# Mutating a minibinder against a carboxymuconolactone decarboxylase-like protein

The target is a bacterial protein containing a carboxymuconolactone decarboxylase-like domain. Its site is a helical surface where lysines and acidic residues lie alongside nonpolar and aromatic side chains.

Target sequence: MPYNYKKQNGELMSVMSQGEKFIHQSPVNDELSALIKLLISKINGCHYCVDIHKKELKELGVTQMKIDEVLSFRHLDLFTDQEKVTLEFAEMLNSIKDFKKFEIIDRLKSFYDEEQIIDLVFVVNQINGWNRLNIISDRL

Starting minibinder, 63 residues: DEELKRRLLEVIRRARDEDEGFQAAFDFLVDNMDGDFGFYLFIYVRTGSLEEAARRLFAFRAQ

The predicted pose of the binder on its target:
Amino acid sequence: MPYNYKKQNGELMSVMSQGEKFIHQSPVNDELSALIKLLISKINGCHYCVDIHKKELKELGVTQMKIDEVLSFRHLDLFTDQEKVTLEFAEMLNSIKDFKKFEIIDRLKSFYDEEQIIDLVFVVNQINGWNRLNIISDRL
Amino acid sequence: DEELKRRLLEVIRRARDEDEGFQAAFDFLVDNMDGDFGFYLFIYVRTGSLEEAARRLFAFRAQ
């Protein structure tokens, strides 16, 4: 049987679970965190993670249309101005080597204090961690 | 699903503490319901309860 980190590495699972607890306890609301996670999982191609974050959004009461249209967030009134800038930031941060236009941070400050902006960075870090773990684990 | 729910609750209830219960629940989900593992964690984080997360997971599945 291939190595399965979910069963065989309780310490790693504890670390990832604490990251989820941190995000939930942060001022970043659960719907926004789940939208970020869905967007990033689709961009990174983690189909397992996409399924999970769709379930989270459904449990939170988000419409199927908003769930289905997350990649089109810039173009749809389904997403608030805060959601649009936040999802744009998450997308830019996910391609960190191409992140050169720091003016988006000033736009974020219309909605967030500095601690909250760092919390958003952590959400992106956390979902990338899950995406990488699951993509690689599926190929072992 | 009623049998899977019963079995998940059983492994959680047999645990001596929350850390053991967490590991037992995740081992169970990986073996029997791997597609629901991450969603269970989402509910657990929100409720603080392994048993309540199990009940909500199965309520969601019944929809």
């Amino acid at each position: 049987m291939p190595y399965n980190y979910k069963k065989q590495n309780g310490e790693l699972m504890s670390v990832m679970s604490q990251g989820e607890k941190f995000i939930h306890q942060s001022p970043v609301n659960d719907e926004l965190s789940a939208l970020i996670k869905l967007l990033i999982s689709k961009i990174n191609g983690c189909h397992y993670c996409v399924d999970i974050h769709k379930k989270e959004l459904k449990e939170l009461g988000v419409t199927q249309m908003k769930i289905d249209e997350v990649l089109s967030f810039r173009h749809l009134d389904l997403f608030t101005d805060q959601e649009k800038v936040t999802l744009e930031f998450a997308e830019m941060l996910n391609s960190i080597k191409d992140f050169k236009k720091f003016e988006i941070i000033d736009r974020l400050k219309s909605f967030y204090d500095e601690e909250q902006i760092i919390d958003l960075v952590f959400v992106v870090n956390q979902i990338n961690g899950w995406n990488r773990l699951n993509i690689i684990s599926d190929r072992l | 699903d009623e049998e899977l729910k019963r079995r998940l609750l059983e492994v959680i209830r047999r645990a001596r503490d929350e850390d053991e219960g967490f590991q037992a629940a995740f081992d169970f989900l990986v073996d029997n319901m791997d597609g629901d593992f991450g969603f269970y964690l989402f509910i657990y984080v929100r409720t603080g309860s392994l048993e309540e997360a199990a009940r909500r997971l199965f309520a969601f599945r019944a929809q």

All structures and changes in binding described here are computed, and none has been measured. Each mutant is made from the current lead, initially the starting design, and compared with it; its mutations carry forward only if it improves on that lead.

## 1. D27S and F60V

D27S with F60V gives a poorer predicted binder. In binder helix 4, F60 lies against target K55 and K58, whereas valine only grazes E59. Position 27 in helix 2 is marginal to the interface with either side chain. Losing the ring's cover over the lysine chains is therefore the likelier cause, though the mutations are not separated.

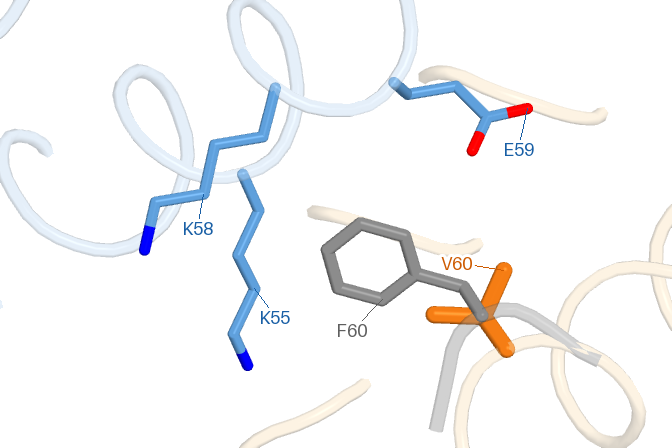
F60V near target K55, K58 and E59, with the old side chain gray, the new one orange and target residues blue. These views use one predicted model apiece and draw its polar contacts as dashes; a bond that most other predictions lack is treated as absent in the text.

## 2. F22S, F39Y and L41A

The mutant carrying F22S, F39Y and L41A is a far poorer predicted binder. In the current lead, F22 in helix 2 meets target S17. From helix 3, F39 rests on target K55, E56 and E59, and L41 on S17, E20 and W130. The mutant cannot be placed reliably, so its contacts are unknown, but shrinking two nonpolar side chains plausibly removes needed packing.

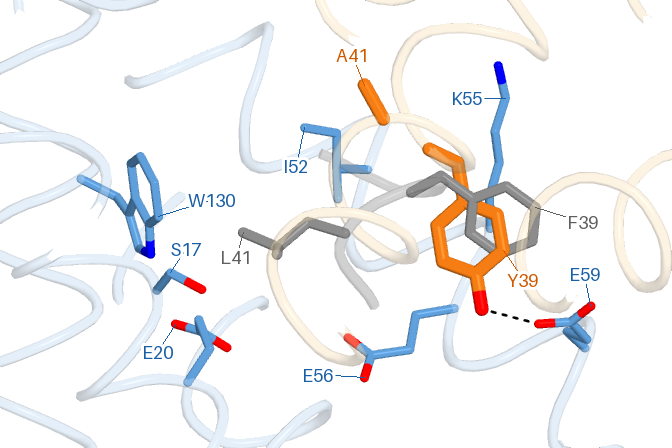
F39Y and L41A with target S17, E20, K55, E56, E59 and W130.

## 3. F37Y and F39D

Combining F37Y and F39D in helix 3 yields a much poorer predicted binder. Binder F37 nestles against target K6, M13 and W130; tyrosine hydrogen-bonds to K6 and meets Y48 but leaves M13 and W130. Aspartate at 39 replaces broad packing with a salt bridge to target K55, while binder D34 and D36 lose their salt bridges. The new polar contacts apparently do not repay these losses.

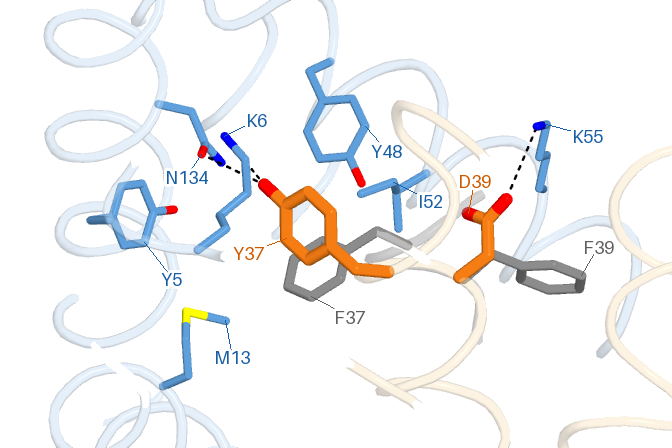
F37Y and F39D beside target K6, M13, Y48 and K55.

## 4. L41M and F42Q

With L41M and F42Q, the design is a better predicted binder and becomes the current lead. In helix 3, F42 lies against target E56, E59 and L60. Glutamine instead hydrogen-bonds to target E20 and K37 and sits against H53 and E56. Methionine at 41 keeps only leucine's contact with target S17. An amide, able to donate and accept hydrogen bonds, may suit this charged patch better than a ring, although neither mutation is tested alone.

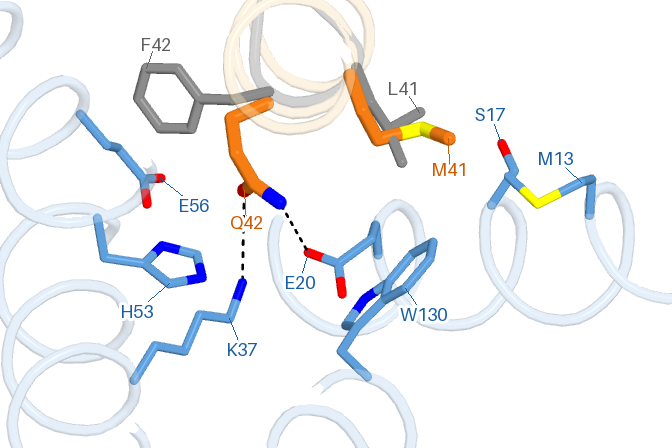
F42Q and L41M among target S17, E20, K37, H53 and E56.

## 5. G38N and F39H

G38N and F39H together make a far poorer predicted binder, with no dependable placement on the target. In the current lead, G38 in helix 3 forms a backbone hydrogen bond to target Y48, and F39 spans target I52, K55, E56 and E59. Asparagine may crowd the close approach that glycine allows, and histidine offers less nonpolar surface than phenylalanine.

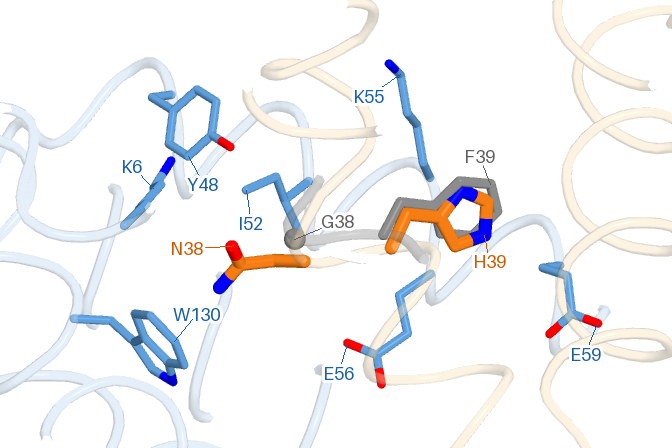
F39H and G38N near target Y48, I52, K55, E56 and E59.

## 6. V30A and I43L

Pairing V30A with I43L produces a better predicted binder, and both mutations carry forward. In helix 2, V30 touches target K6 and K7, while alanine keeps only K7. In helix 3, I43 has no consistent partner, but leucine reaches target E59. That added contact may help, as may the greater helix propensity of both new residues.

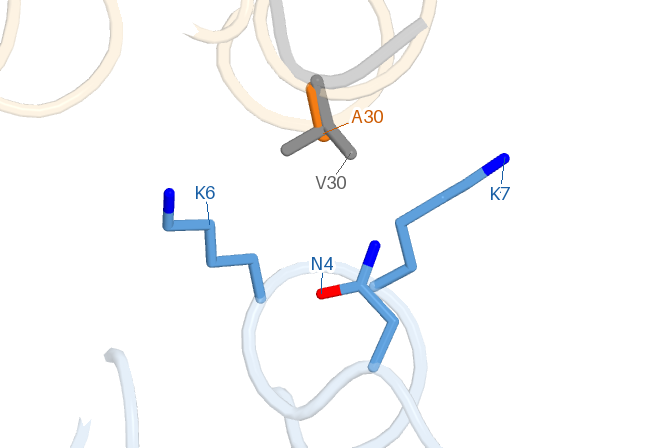
V30A beside target N4, K6 and K7.

## 7. F39H and R56K

The F39H and R56K mutant is a much poorer predicted binder. Histidine retains phenylalanine's contacts with target K55 and E59 but loses I52 and E56. In binder helix 4, R56 forms a salt bridge to target E59 that lysine fails to keep, despite its equal charge. Binder L43 also parts from target E59, suggesting that this whole patch loosens.

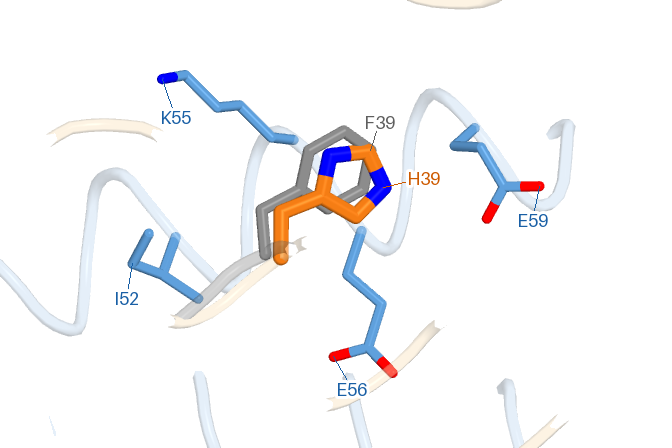
F39H with target I52, K55, E56 and E59.

## 8. F22S and D36Y

Introducing F22S and D36Y leaves a far poorer predicted binder. Serine gives up the ring's contact with target S17. In helix 3, tyrosine still lies against target K55 but cannot reproduce aspartate's salt bridge, and binder G35 loses its backbone hydrogen bond to that lysine. Lost packing, lost charge pairing or both could be responsible.

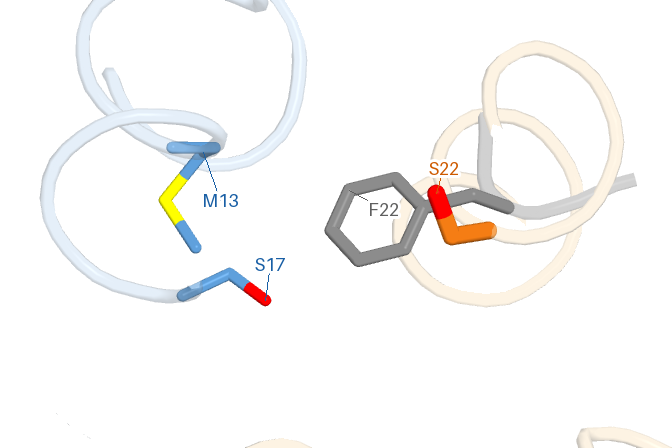
F22S near target M13 and S17.

## 9. F37R and R56Y

F37R plus R56Y results in a much poorer predicted binder whose position on the target is uncertain. In the current lead, F37 contacts target K6 and M13, and R56 pairs with target E59. The mutations would bring a positive charge beside a lysine and remove one beside a glutamate, both probably unfavorable.

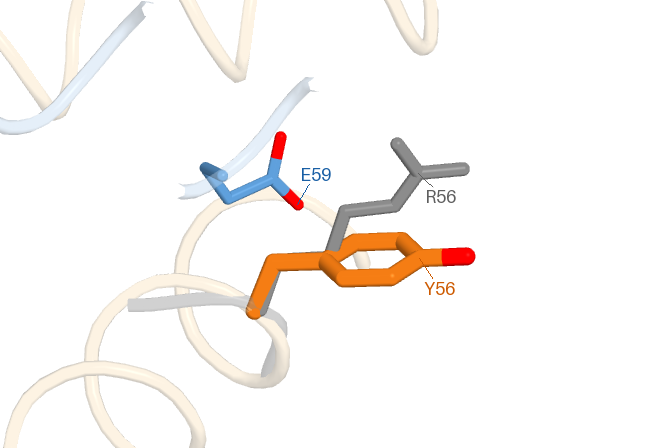
R56Y and target E59, with the mutant laid onto the current lead's pose.

## 10. Q23E and M41K

With Q23E and M41K, the mutant is a far poorer predicted binder. In helix 2, Q23 just brushes target G10, and glutamate finds no lasting partner. Residue 41 shifts from target S17 to W130, while binder F22 and F39 lose contact with target S17 and I52, respectively. Partly burying lysine's charge may cost more than the new hydrogen bonds elsewhere return.

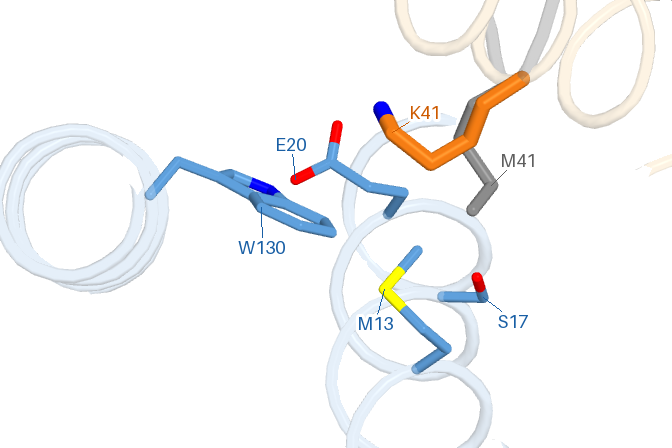
M41K among target M13, S17, E20 and W130.

## 11. D31Y and F60I

D31Y and F60I give a much poorer predicted binder. In helix 2, tyrosine stays against target K7 but forfeits aspartate's salt bridge. Isoleucine at 60 keeps target E59 while losing K55 and K58. As with valine earlier, a smaller branched side chain seems unable to cover those lysines.

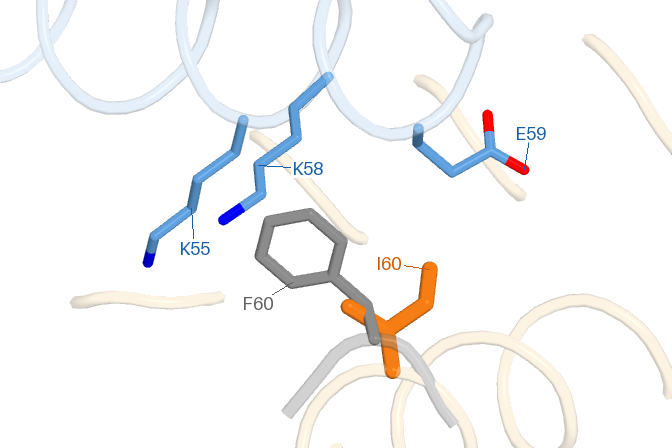
F60I beside target K55, K58 and E59.

## 12. F37P and F39Y

The combination of F37P and F39Y is a far poorer predicted binder and settles into no trustworthy pose. The original rings cover target K6 and M13 and the patch from I52 to E59. Proline removes one ring and may distort helix 3; the effect of tyrosine's added hydroxyl cannot be separated from this.

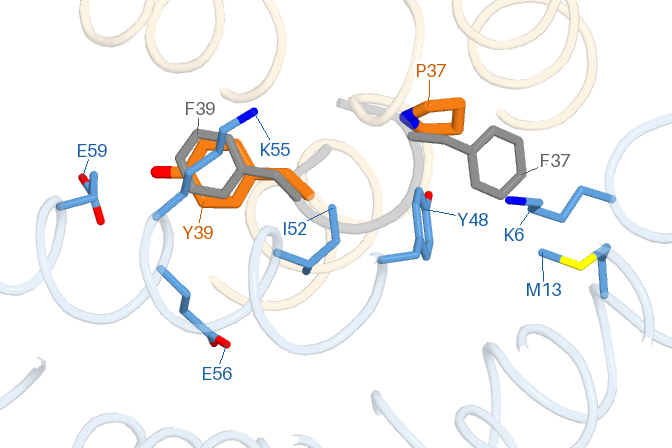
F39Y and F37P with target K6, M13, I52, K55, E56 and E59.

## 13. D31Q and V45K

Adding D31Q and V45K makes a much poorer predicted binder, again without a reliable placement. Neutral glutamine cannot replace the salt bridge from binder D31 to target K7. In helix 3, V45 fits against target E20, K21 and H24, where a long, charged lysine may be crowded or repelled by K21.

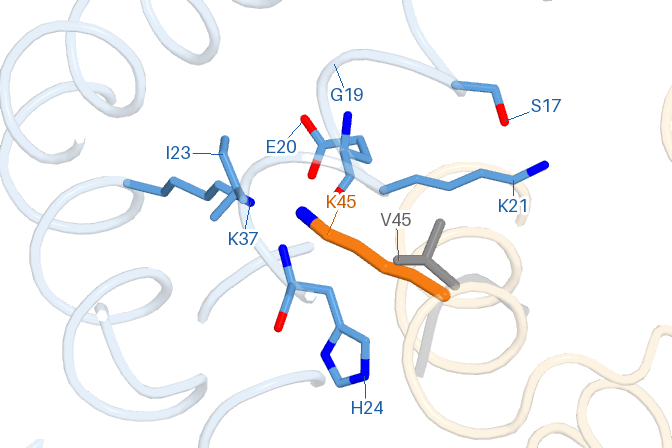
V45K near target E20, K21 and H24, with the mutant laid onto the current lead's pose.

## 14. F26M, G35D and F37W

F26M, G35D and F37W together yield a better predicted binder, which becomes the current lead. Tryptophan keeps phenylalanine's contacts with target K6 and M13 and adds W130. Aspartate at 35 preserves glycine's backbone hydrogen bond to target K55 and puts a negative charge near it. Position 26 in helix 2 has no persistent target contact before or after, though neighboring D27 gains a salt bridge to target K7. The larger ring and better charge matching may both contribute.

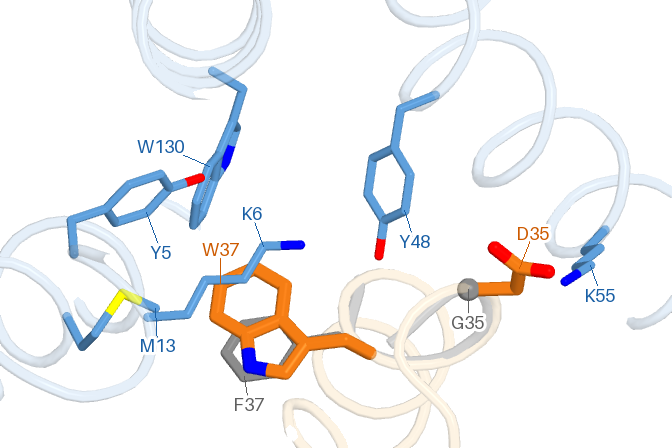
F37W and G35D among target K6, M13, Y48, K55 and W130.

## 15. D27G, L43Q and R46I

The mutant with D27G, L43Q and R46I is a far poorer predicted binder. Glycine drops the salt bridge to target K7, and glutamine loses leucine's contact with E59. In helix 3, R46 lies along target H24, D30 and L60 and pairs with E59, whereas isoleucine reaches only H24. Losing charge pairs on both helices probably outweighs the contacts gained by binder F22 and W37.

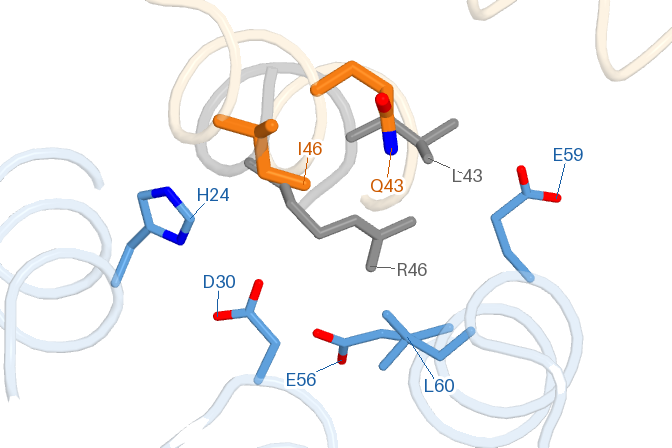
R46I and L43Q beside target H24, D30, E56, E59 and L60.

## 16. D31W, Q42Y and R46H

D31W, Q42Y and R46H produce a much poorer predicted binder. Tryptophan touches target K7 without a salt bridge. Tyrosine lies against target E56 and E59, much as phenylalanine did, and lacks glutamine's hydrogen bond to E20. Histidine hydrogen-bonds to target H24 and D30 but loses arginine's pairing with E59. Rings appear to be weak substitutes for these charged and amide side chains.

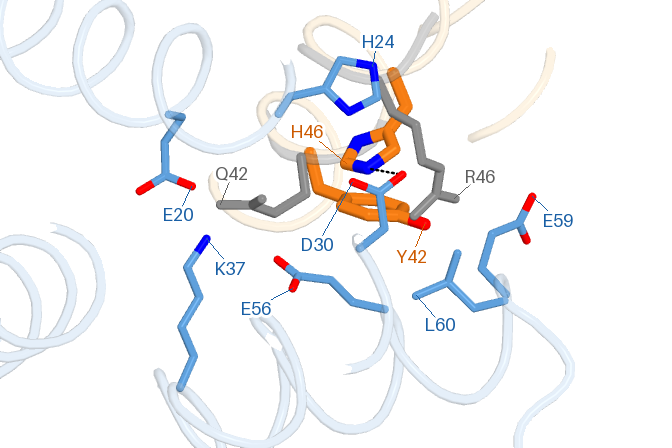
R46H and Q42Y with target E20, H24, D30, E56 and E59.

## The final design and what the target wants

The best design is mutant 14, a far better predicted binder than the start. It carries F26M, V30A, G35D, F37W, L41M, F42Q and I43L, and its interface is modelled with confidence.

Final sequence: DEELKRRLLEVIRRARDEDEGFQAAMDFLADNMDDDWGFYMQLYVRTGSLEEAARRLFAFRAQ

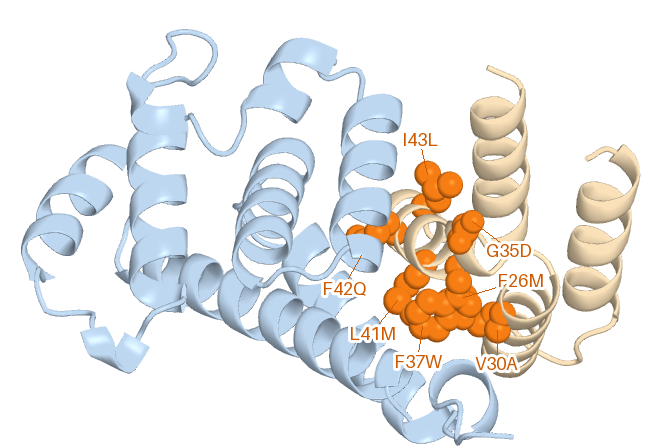
The final complex, with the target pale blue, the binder pale orange and side chains that differ from the start as orange spheres.

Because every mutant combines mutations, preferences at single positions are inferences. The predictions favor an interface centered on binder helix 3, with tryptophan at 37 against target K6, M13 and W130, and phenylalanine at 39 across I52, K55, E56 and E59. Around these, they favor glycine at 38, a hydrogen-bonding glutamine at 42, and nonpolar M41, L43 and V45. Binder F22 and F60 add aromatic packing from the flanking helices.

They also favor matched charges: binder D27 and D31 facing target K7, binder D34 and D36 facing target K6 and K55, and arginine retained at binder 46 and 56 near target E59. They argue against neutralizing these charges, shrinking the flanking rings, making position 39 more polar, placing tyrosine or proline at 37, or introducing positive charge at 37, 41 or 45.